# Substitutions at the interface of a minibinder and a bacterial monooxygenase

The target is a bacterial antibiotic biosynthesis monooxygenase, with the sequence: MSGKLVVRMAELEIDPDQLEAYRALLAEEIEASVTLEDGVLSLHVVSIKDSPHKIRILEVYASSKAYEVHLRTPHFLKYKSGTAGMVTSLTLVDVEPVMMRAKP

The starting design is an 85-residue minibinder: SKKKYPRVFIDPWREIKGMSEEEALEYIEALVKALIDNMNGGEKFAITFEDEDGNVLARIELDKNNVEEALAQARAAIEKIYALQ

Modelled complex:
Amino acid sequence: MSGKLVVRMAELEIDPDQLEAYRALLAEEIEASVTLEDGVLSLHVVSIKDSPHKIRILEVYASSKAYEVHLRTPHFLKYKSGTAGMVTSLTLVDVEPVMMRAKP
Amino acid sequence: SKKKYPRVFIDPWREIKGMSEEEALEYIEALVKALIDNMNGGEKFAITFEDEDGNVLARIELDKNNVEEALAQARAAIEKIYALQ
């Protein structure tokens, strides 16, 4: 069954001393992923109010294969390797989409 | 407390969920190479496979001067992780 969405909530904590550097690498990765990969449908990044080191990312991929391809792209590998030592906690939560609507 | 030791950690039950063993190995080998390409001589890095509770399930020690040893560790780590499933 190809085509089933992969939806994931990434919950990250970032070393506060490296937060600005982390966000720069993340911004570059997000832009590249959305523009270069048809299988990356959306990436929405927020931080917890008043806790900028607590990052939440809602990730939507077109399929399991799209997710696997994404992990091997140069831009993802640059982000993952470049942020080594900056990420103090990462939890990936599988979620079930209940409602996902956005204006065109 | 220990000096900051750069590591990349992976939760194998989530980050590589749904990949075949071969697909996971390809990803981890690419990550090993990317990390080593960015290392300076003398730097220490590791890739650790950790569960939600922080238990280290497997570890890959990176060596700027011996990429083949790091890749061998990657294969061993992936085999160990997939044996746990």

The site combines a helical face of the target, from Y67 to A84, with a strand that includes L90 and L92. On the helical face, nonpolar L71, F76 and L77 lie among charged E68, R72 and K80. The binder meets this surface with its first strand, the following loop, its first helix and F45 of its second strand.

All structures and binding effects here are computed predictions, and experiments might show otherwise. Each round makes one or more substitutions in the baseline, the best binder up to that point.

## The loop and the first helix

Round 1 models K17->Y with E26->Y. Predicted verdict: a large loss. In the baseline, loop residue K17 forms a salt bridge with target D94, while helix residue E26 only grazes target R72. The variant trades both charges for bulky rings and cannot be placed reliably on the target. Neither substitution can be blamed alone.

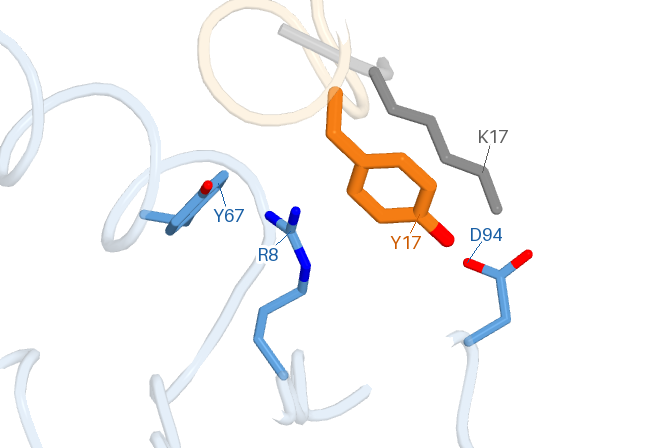
K17->Y near target R8, Y67 and D94, with the old side chain in gray, the new one in orange and target residues in blue. Here and below, any dashes link polar atoms that lie close in one sampled model; the text goes by what most predictions agree on, which may be fewer bonds.

In round 2, grafting Y27->M onto the baseline greatly loosens its predicted grip. Y27, on the binder's helix, rests against target L71 and F76, and no dependable binding mode emerges with methionine. A flexible chain may be a poor replacement for a broad, rigid ring on this nonpolar patch.

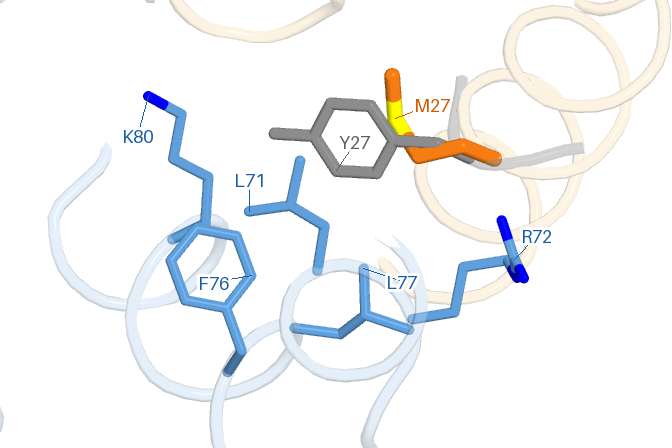
Y27->M, overlaid on the baseline pose, with target L71, F76 and L77.

Round 3 considers E15->R. Relative to the baseline, predicted affinity is sharply lowered. Binder E15 makes a salt bridge with target K80, touches target L92 and hydrogen-bonds through its backbone to target Y67. The variant's position is uncertain, but arginine would put a positive charge beside the lysine, plausibly turning attraction into repulsion.

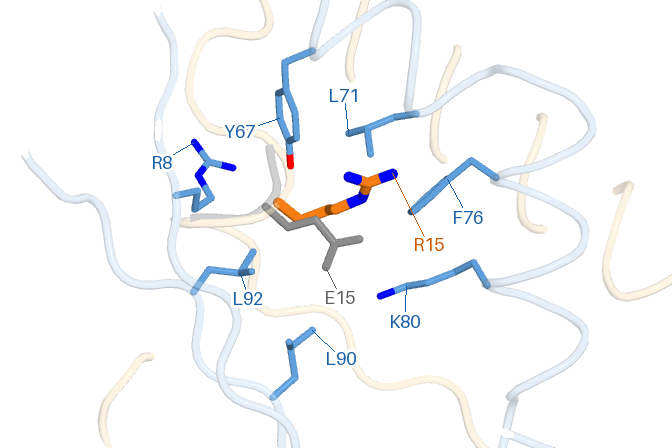
E15->R, overlaid on the baseline pose, with target Y67, K80 and L92.

In round 4, R14->E with L31->V is expected to weaken the complex severely. Binder R14 lies against target L92 and hydrogen-bonds to its backbone, while binder L31 contacts target L77 and K80. The variant has no trustworthy placement, and the charge reversal, the shorter helix side chain or both could be responsible.

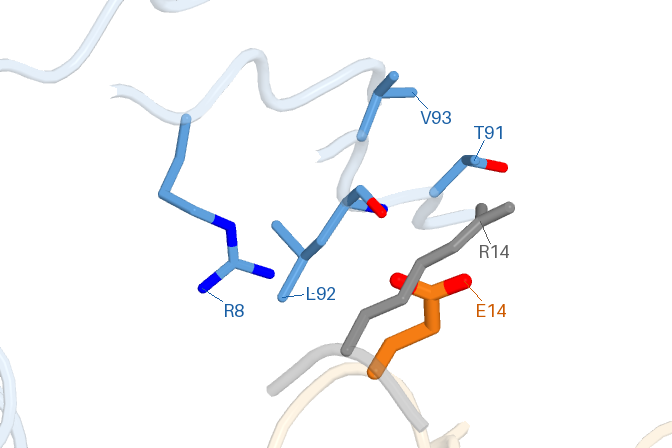
R14->E with target R8, T91, L92 and V93.

In round 5, A30->L appears favorable to predicted binding. Alanine at this helix position reaches only target L77, whereas leucine also meets target R72, probably covering more of the nonpolar surface between them. Elsewhere, binder P6 gains contact with target A84 and the backbone of binder F9 bonds to target K80, although a hydrogen bond from binder N38 to target S81 is lost. This design replaces the starting one as the baseline.

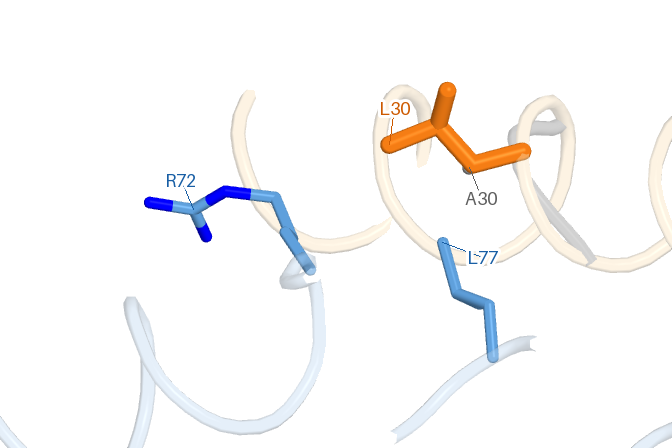
A30->L with target R72 and L77.

## The first strand, with the loop and helix

Round 6 models P6->E, V8->I and R14->E. Predicted verdict: a large loss. Binder P6 and V8 both touch target A84, and V8 also meets target K80. In this baseline, R14 adds a salt bridge with target D94, which glutamate might instead repel. No credible complex is available to separate the effects.

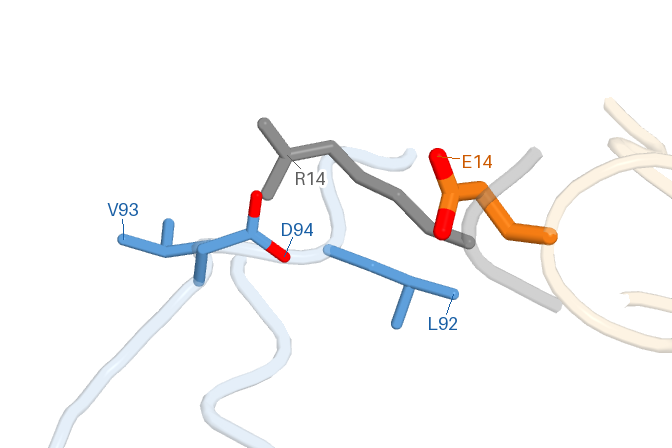
R14->E with target L92, V93 and D94.

In round 7, grafting V32->T onto the baseline leaves its predicted grip about the same. Neither side chain at this helix position makes lasting contact with the target. Binder P6, R7 and F9 lose contacts with target A84, G85 and K80, respectively, at no evident cost. The baseline keeps valine.

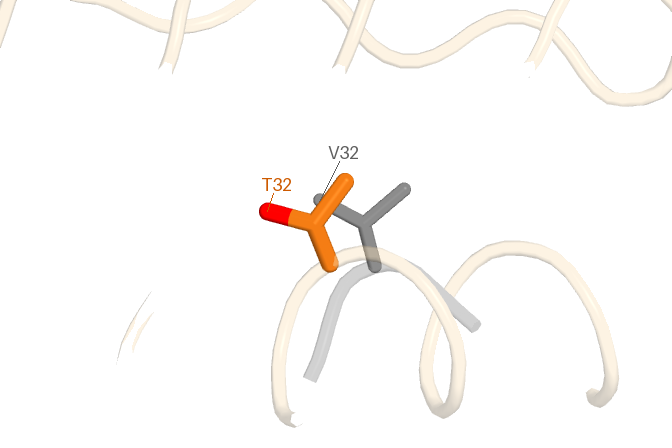
V32->T, with no target residue near enough to be drawn.

Round 8 considers R14->M with L31->W. Predicted affinity falls far below the baseline's, and the binding mode is unresolved. Methionine cannot keep the salt bridge to target D94, and tryptophan may be too large for the place leucine occupies against target L77 and K80. Either could account for the result.

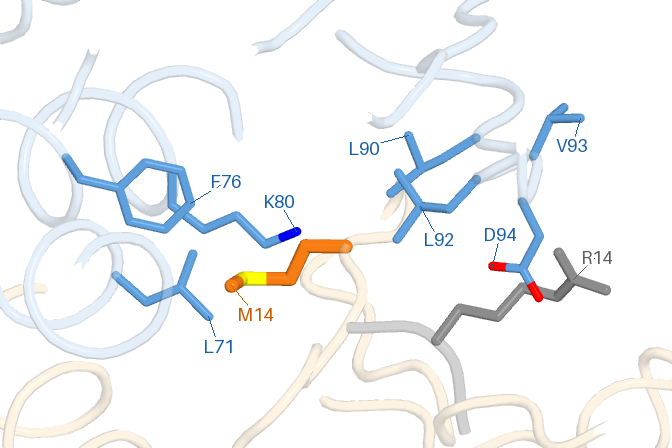
R14->M, overlaid on the baseline pose, with target L90, L92 and D94.

In round 9, F9->I, E26->V and Y27->F together are expected to weaken the complex greatly. In the baseline, F9 lies against target V87 and T88, E26 against target R72, and Y27 against target L71, F76 and L77. The substitutions remove a ring, a charge and a hydroxyl, and without a reliable structure it is unclear which matters.

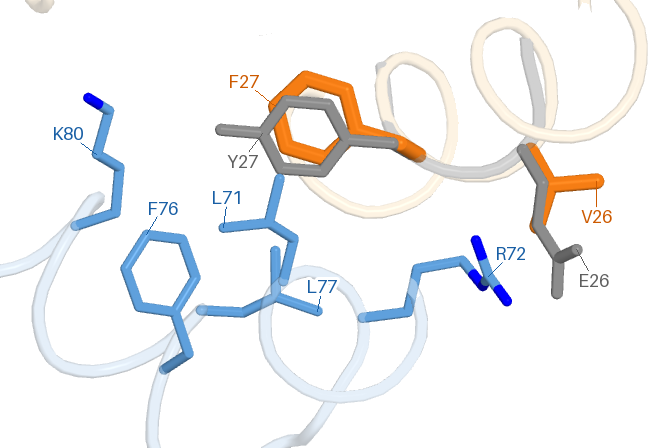
Y27->F and E26->V, overlaid on the baseline pose, with target L71, R72, F76 and L77.

In round 10, the combination of R14->I, K17->R and L31->A appears strongly unfavorable to predicted binding, and the variant finds no settled position. Binder K17 has no persistent target contact in this baseline. The likelier causes are therefore the loss of R14's pairing with target D94 and the truncation of L31 beside target L77 and K80.

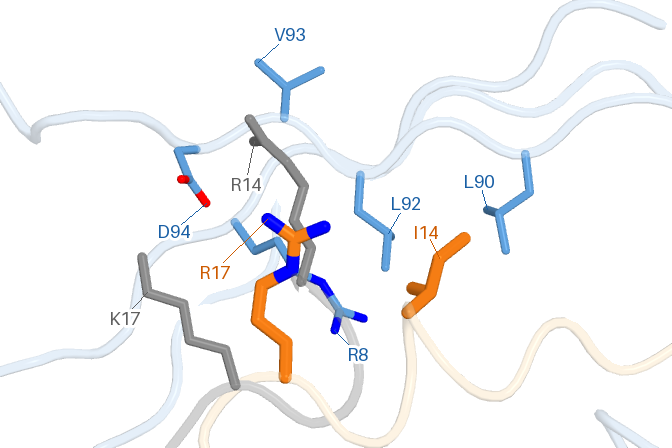
R14->I and K17->R, overlaid on the baseline pose, with target R8, L92 and D94.

Round 11 models M19->Y. Predicted verdict: a large loss. M19, in the binder's loop, fits against target E68 and L71, and the tyrosine variant cannot be positioned with confidence. A rigid ring may be unable to follow a surface to which methionine can adapt.

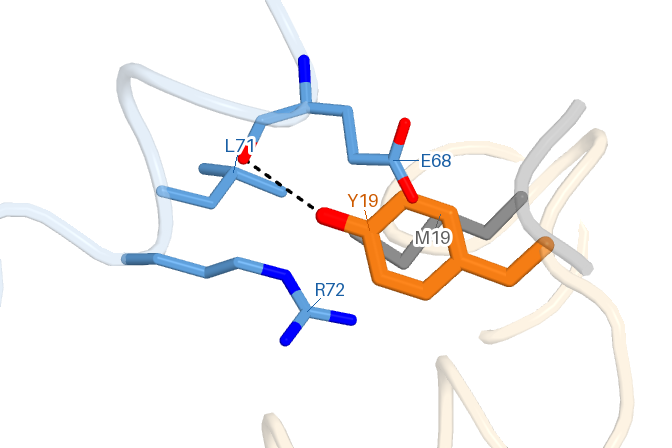
M19->Y with target E68, L71 and R72.

In round 12, grafting V8->K, G18->K and L30->E onto the baseline greatly loosens its predicted grip and leaves its placement in doubt. Binder V8 contacts target K80 and A84, G18 just brushes target E68, and L30 covers target R72 and L77. Putting charges into nonpolar contacts is a plausible cause, though the loop may also need glycine's flexibility.

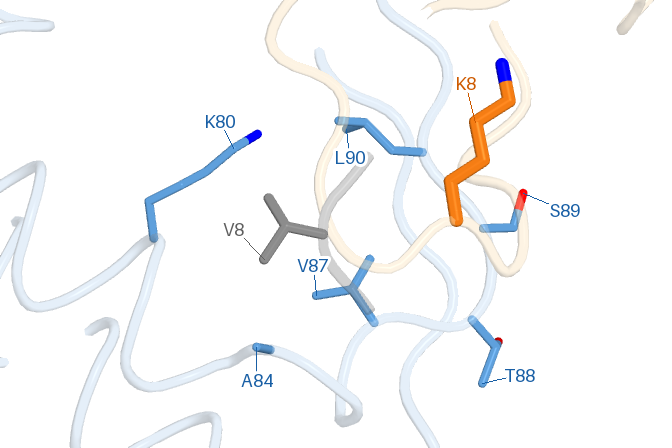
V8->K, overlaid on the baseline pose, with target K80, A84 and V87.

Round 13 considers F9->Y with L30->K. Predicted affinity is much lowered, with no convincing arrangement of the two proteins. Tyrosine adds a hydroxyl to the ring beside target V87 and T88, while lysine brings a positive charge toward target R72. Repulsion there is a reasonable inference, but the lysine is not tested alone.

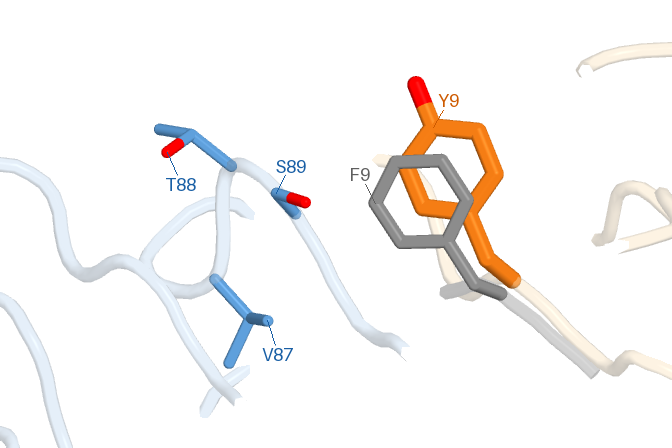
F9->Y, overlaid on the baseline pose, with target V87, T88 and S89.

## Polar residues around the interface

In round 14, E26->K, N38->R and D53->N are expected to weaken the complex severely. Binder E26 touches target R72, N38 hydrogen-bonds to the backbone of target S81, and D53 has no regular partner on the target. The variant's geometry is uncertain, but lysine could repel target R72, and arginine could crowd target S81.

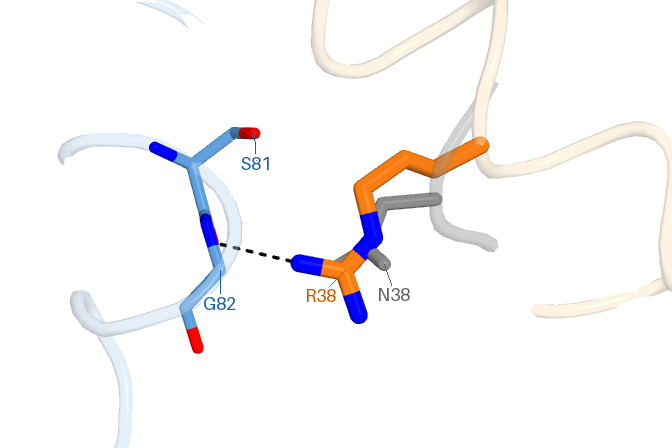
N38->R with target S81 and G82.

In round 15, R14->E alone appears strongly unfavorable to predicted binding, and no reliable complex results. Arginine contacts target L92 and pairs with target D94, so glutamate probably sets two negative charges against each other. This substitution could by itself explain round 6, and perhaps round 4, although the accompanying substitutions may also do harm.

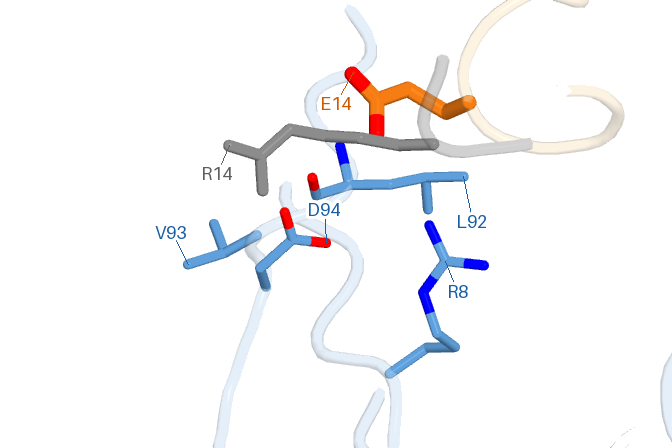
R14->E with target R8, L92, V93 and D94.

Round 16 models K17->G with E23->S. Predicted verdict: a large gain. E23, on the binder's helix, forms a salt bridge with target K65 but also sits close to the like charge of target E68. Serine gives up the bridge and hydrogen-bonds to that glutamate, which suggests that a repulsion has become an attraction.

Neither lysine nor glycine at binder position 17 holds a target contact, but glycine could alter the loop's flexibility, so the credit belongs to the pair. Binder D11 gains contact with target L92, while binder M19 loses target L71. Both substitutions enter the baseline.

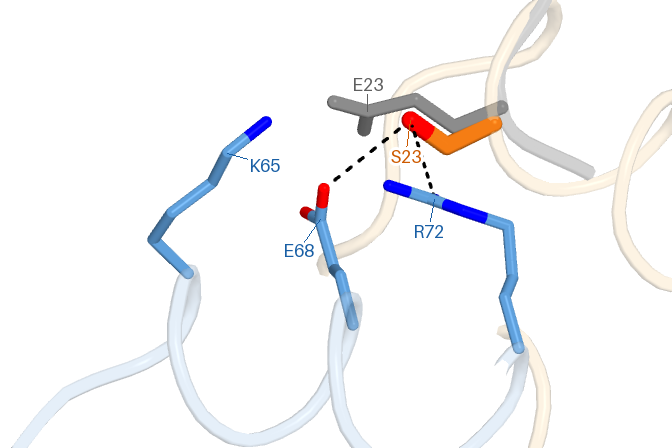
E23->S with target K65, E68 and R72.

## The binder's strands and the target's strand

In round 17, grafting F45->M onto the baseline loosens its predicted grip. Both side chains touch target A84 from the binder's second strand. However, the backbone hydrogen bond between binder R7 and target G85 disappears, as does the contact of binder F9 with target V87, although binder M19 regains target L71. The phenyl ring may help position the first strand, and the baseline keeps it.

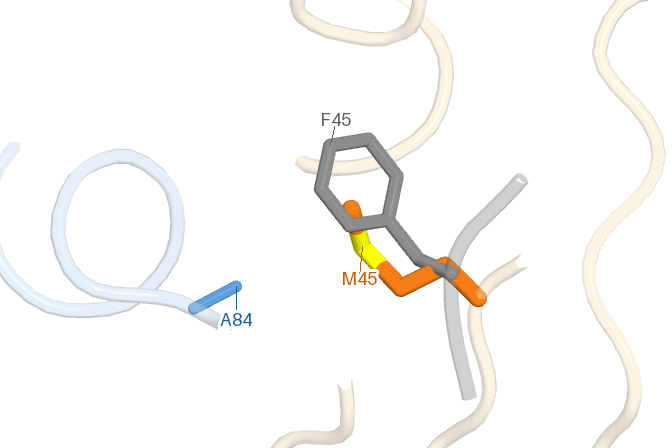
F45->M with target A84.

Round 18 considers R14->Q. Predicted affinity is neither clearly raised nor lowered. Glutamine loses the salt bridge but still lies against target L92 and D94, and its backbone hydrogen-bonds to target R8. Binder M19 recovers target L71, and the backbone of binder S23 bonds to target R72. A positive charge at position 14 thus seems dispensable here, though the baseline stays as it is.

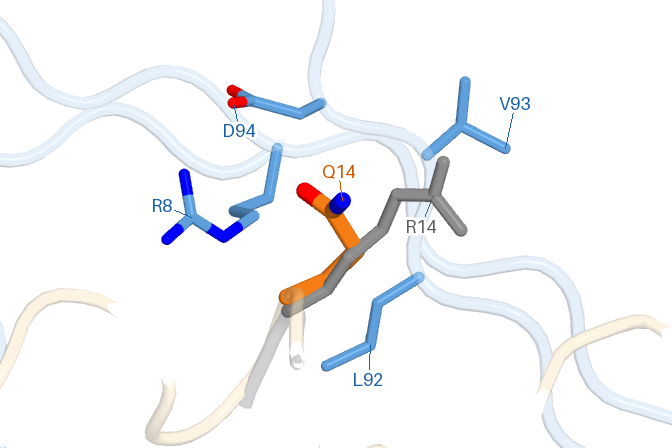
R14->Q with target R8, L92, V93 and D94.

In round 19, F9->E, R14->Q and V32->T together are expected to strengthen the complex. Binder F9 contacts target V87, T88 and L90, whereas E9, like T32, has no lasting target contact. Q14 now hydrogen-bonds to the backbone of target L90 and L92 and rests against target T91 and L92. Its amide suits a strand's exposed backbone because it can both donate and accept hydrogen bonds.

Nearby, binder V8 exchanges target K80 for G85, and binder I10 reaches target A84. Binder R7 and D11 lose target G85 and L92, respectively, while the backbone of binder S23 bonds to target R72. R14->Q and V32->T are each about neutral alone, the latter in an earlier baseline, so the gain may arise from F9->E or from the combination. All three are carried forward.

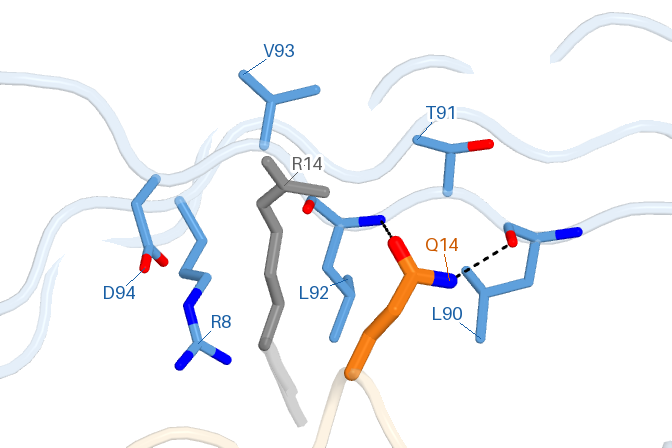
R14->Q with target L90, T91, L92 and D94.

## The interface as a whole

The best design is that of round 19, which is predicted to bind far better than the start and has a confidently modelled interface. It carries F9->E, R14->Q, K17->G, E23->S, A30->L and V32->T.

Its sequence is: SKKKYPRVEIDPWQEIGGMSEESALEYIELLTKALIDNMNGGEKFAITFEDEDGNVLARIELDKNNVEEALAQARAAIEKIYALQ

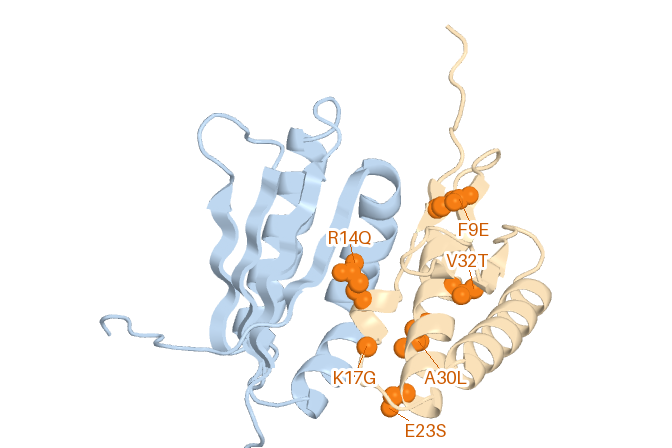
The final complex, with the target in pale blue, the binder in pale orange and side chains that differ from the start as orange spheres.

Against the target's helical face, the predictions favor well-fitted, largely nonpolar side chains. Single substitutions support tyrosine at binder position 27 against target L71 and F76, leucine at 30 against target R72 and L77, flexible methionine at 19 beside target E68, and phenylalanine at 45 against target A84. Binder V8, I10, L31 and L35 extend this surface, although none is tested alone.

At the polar contacts, the predictions favor glutamate at binder position 15 for target K80, and glutamine or arginine at 14 along the target's strand. They also favor small, neutral serine at 23 beside target E68, in company with glycine at 17. Binder E26 pairs with target R72 and binder N38 bonds to target S81, but their separate contributions are unknown.

The clearest things to avoid, according to the predictions, are a negative charge at binder position 14, a positive charge at 15, tyrosine at 19, and methionine in place of the rings at 27 and 45. Charges at 30 and changes of size at 31 also fare poorly, but are seen only alongside other substitutions.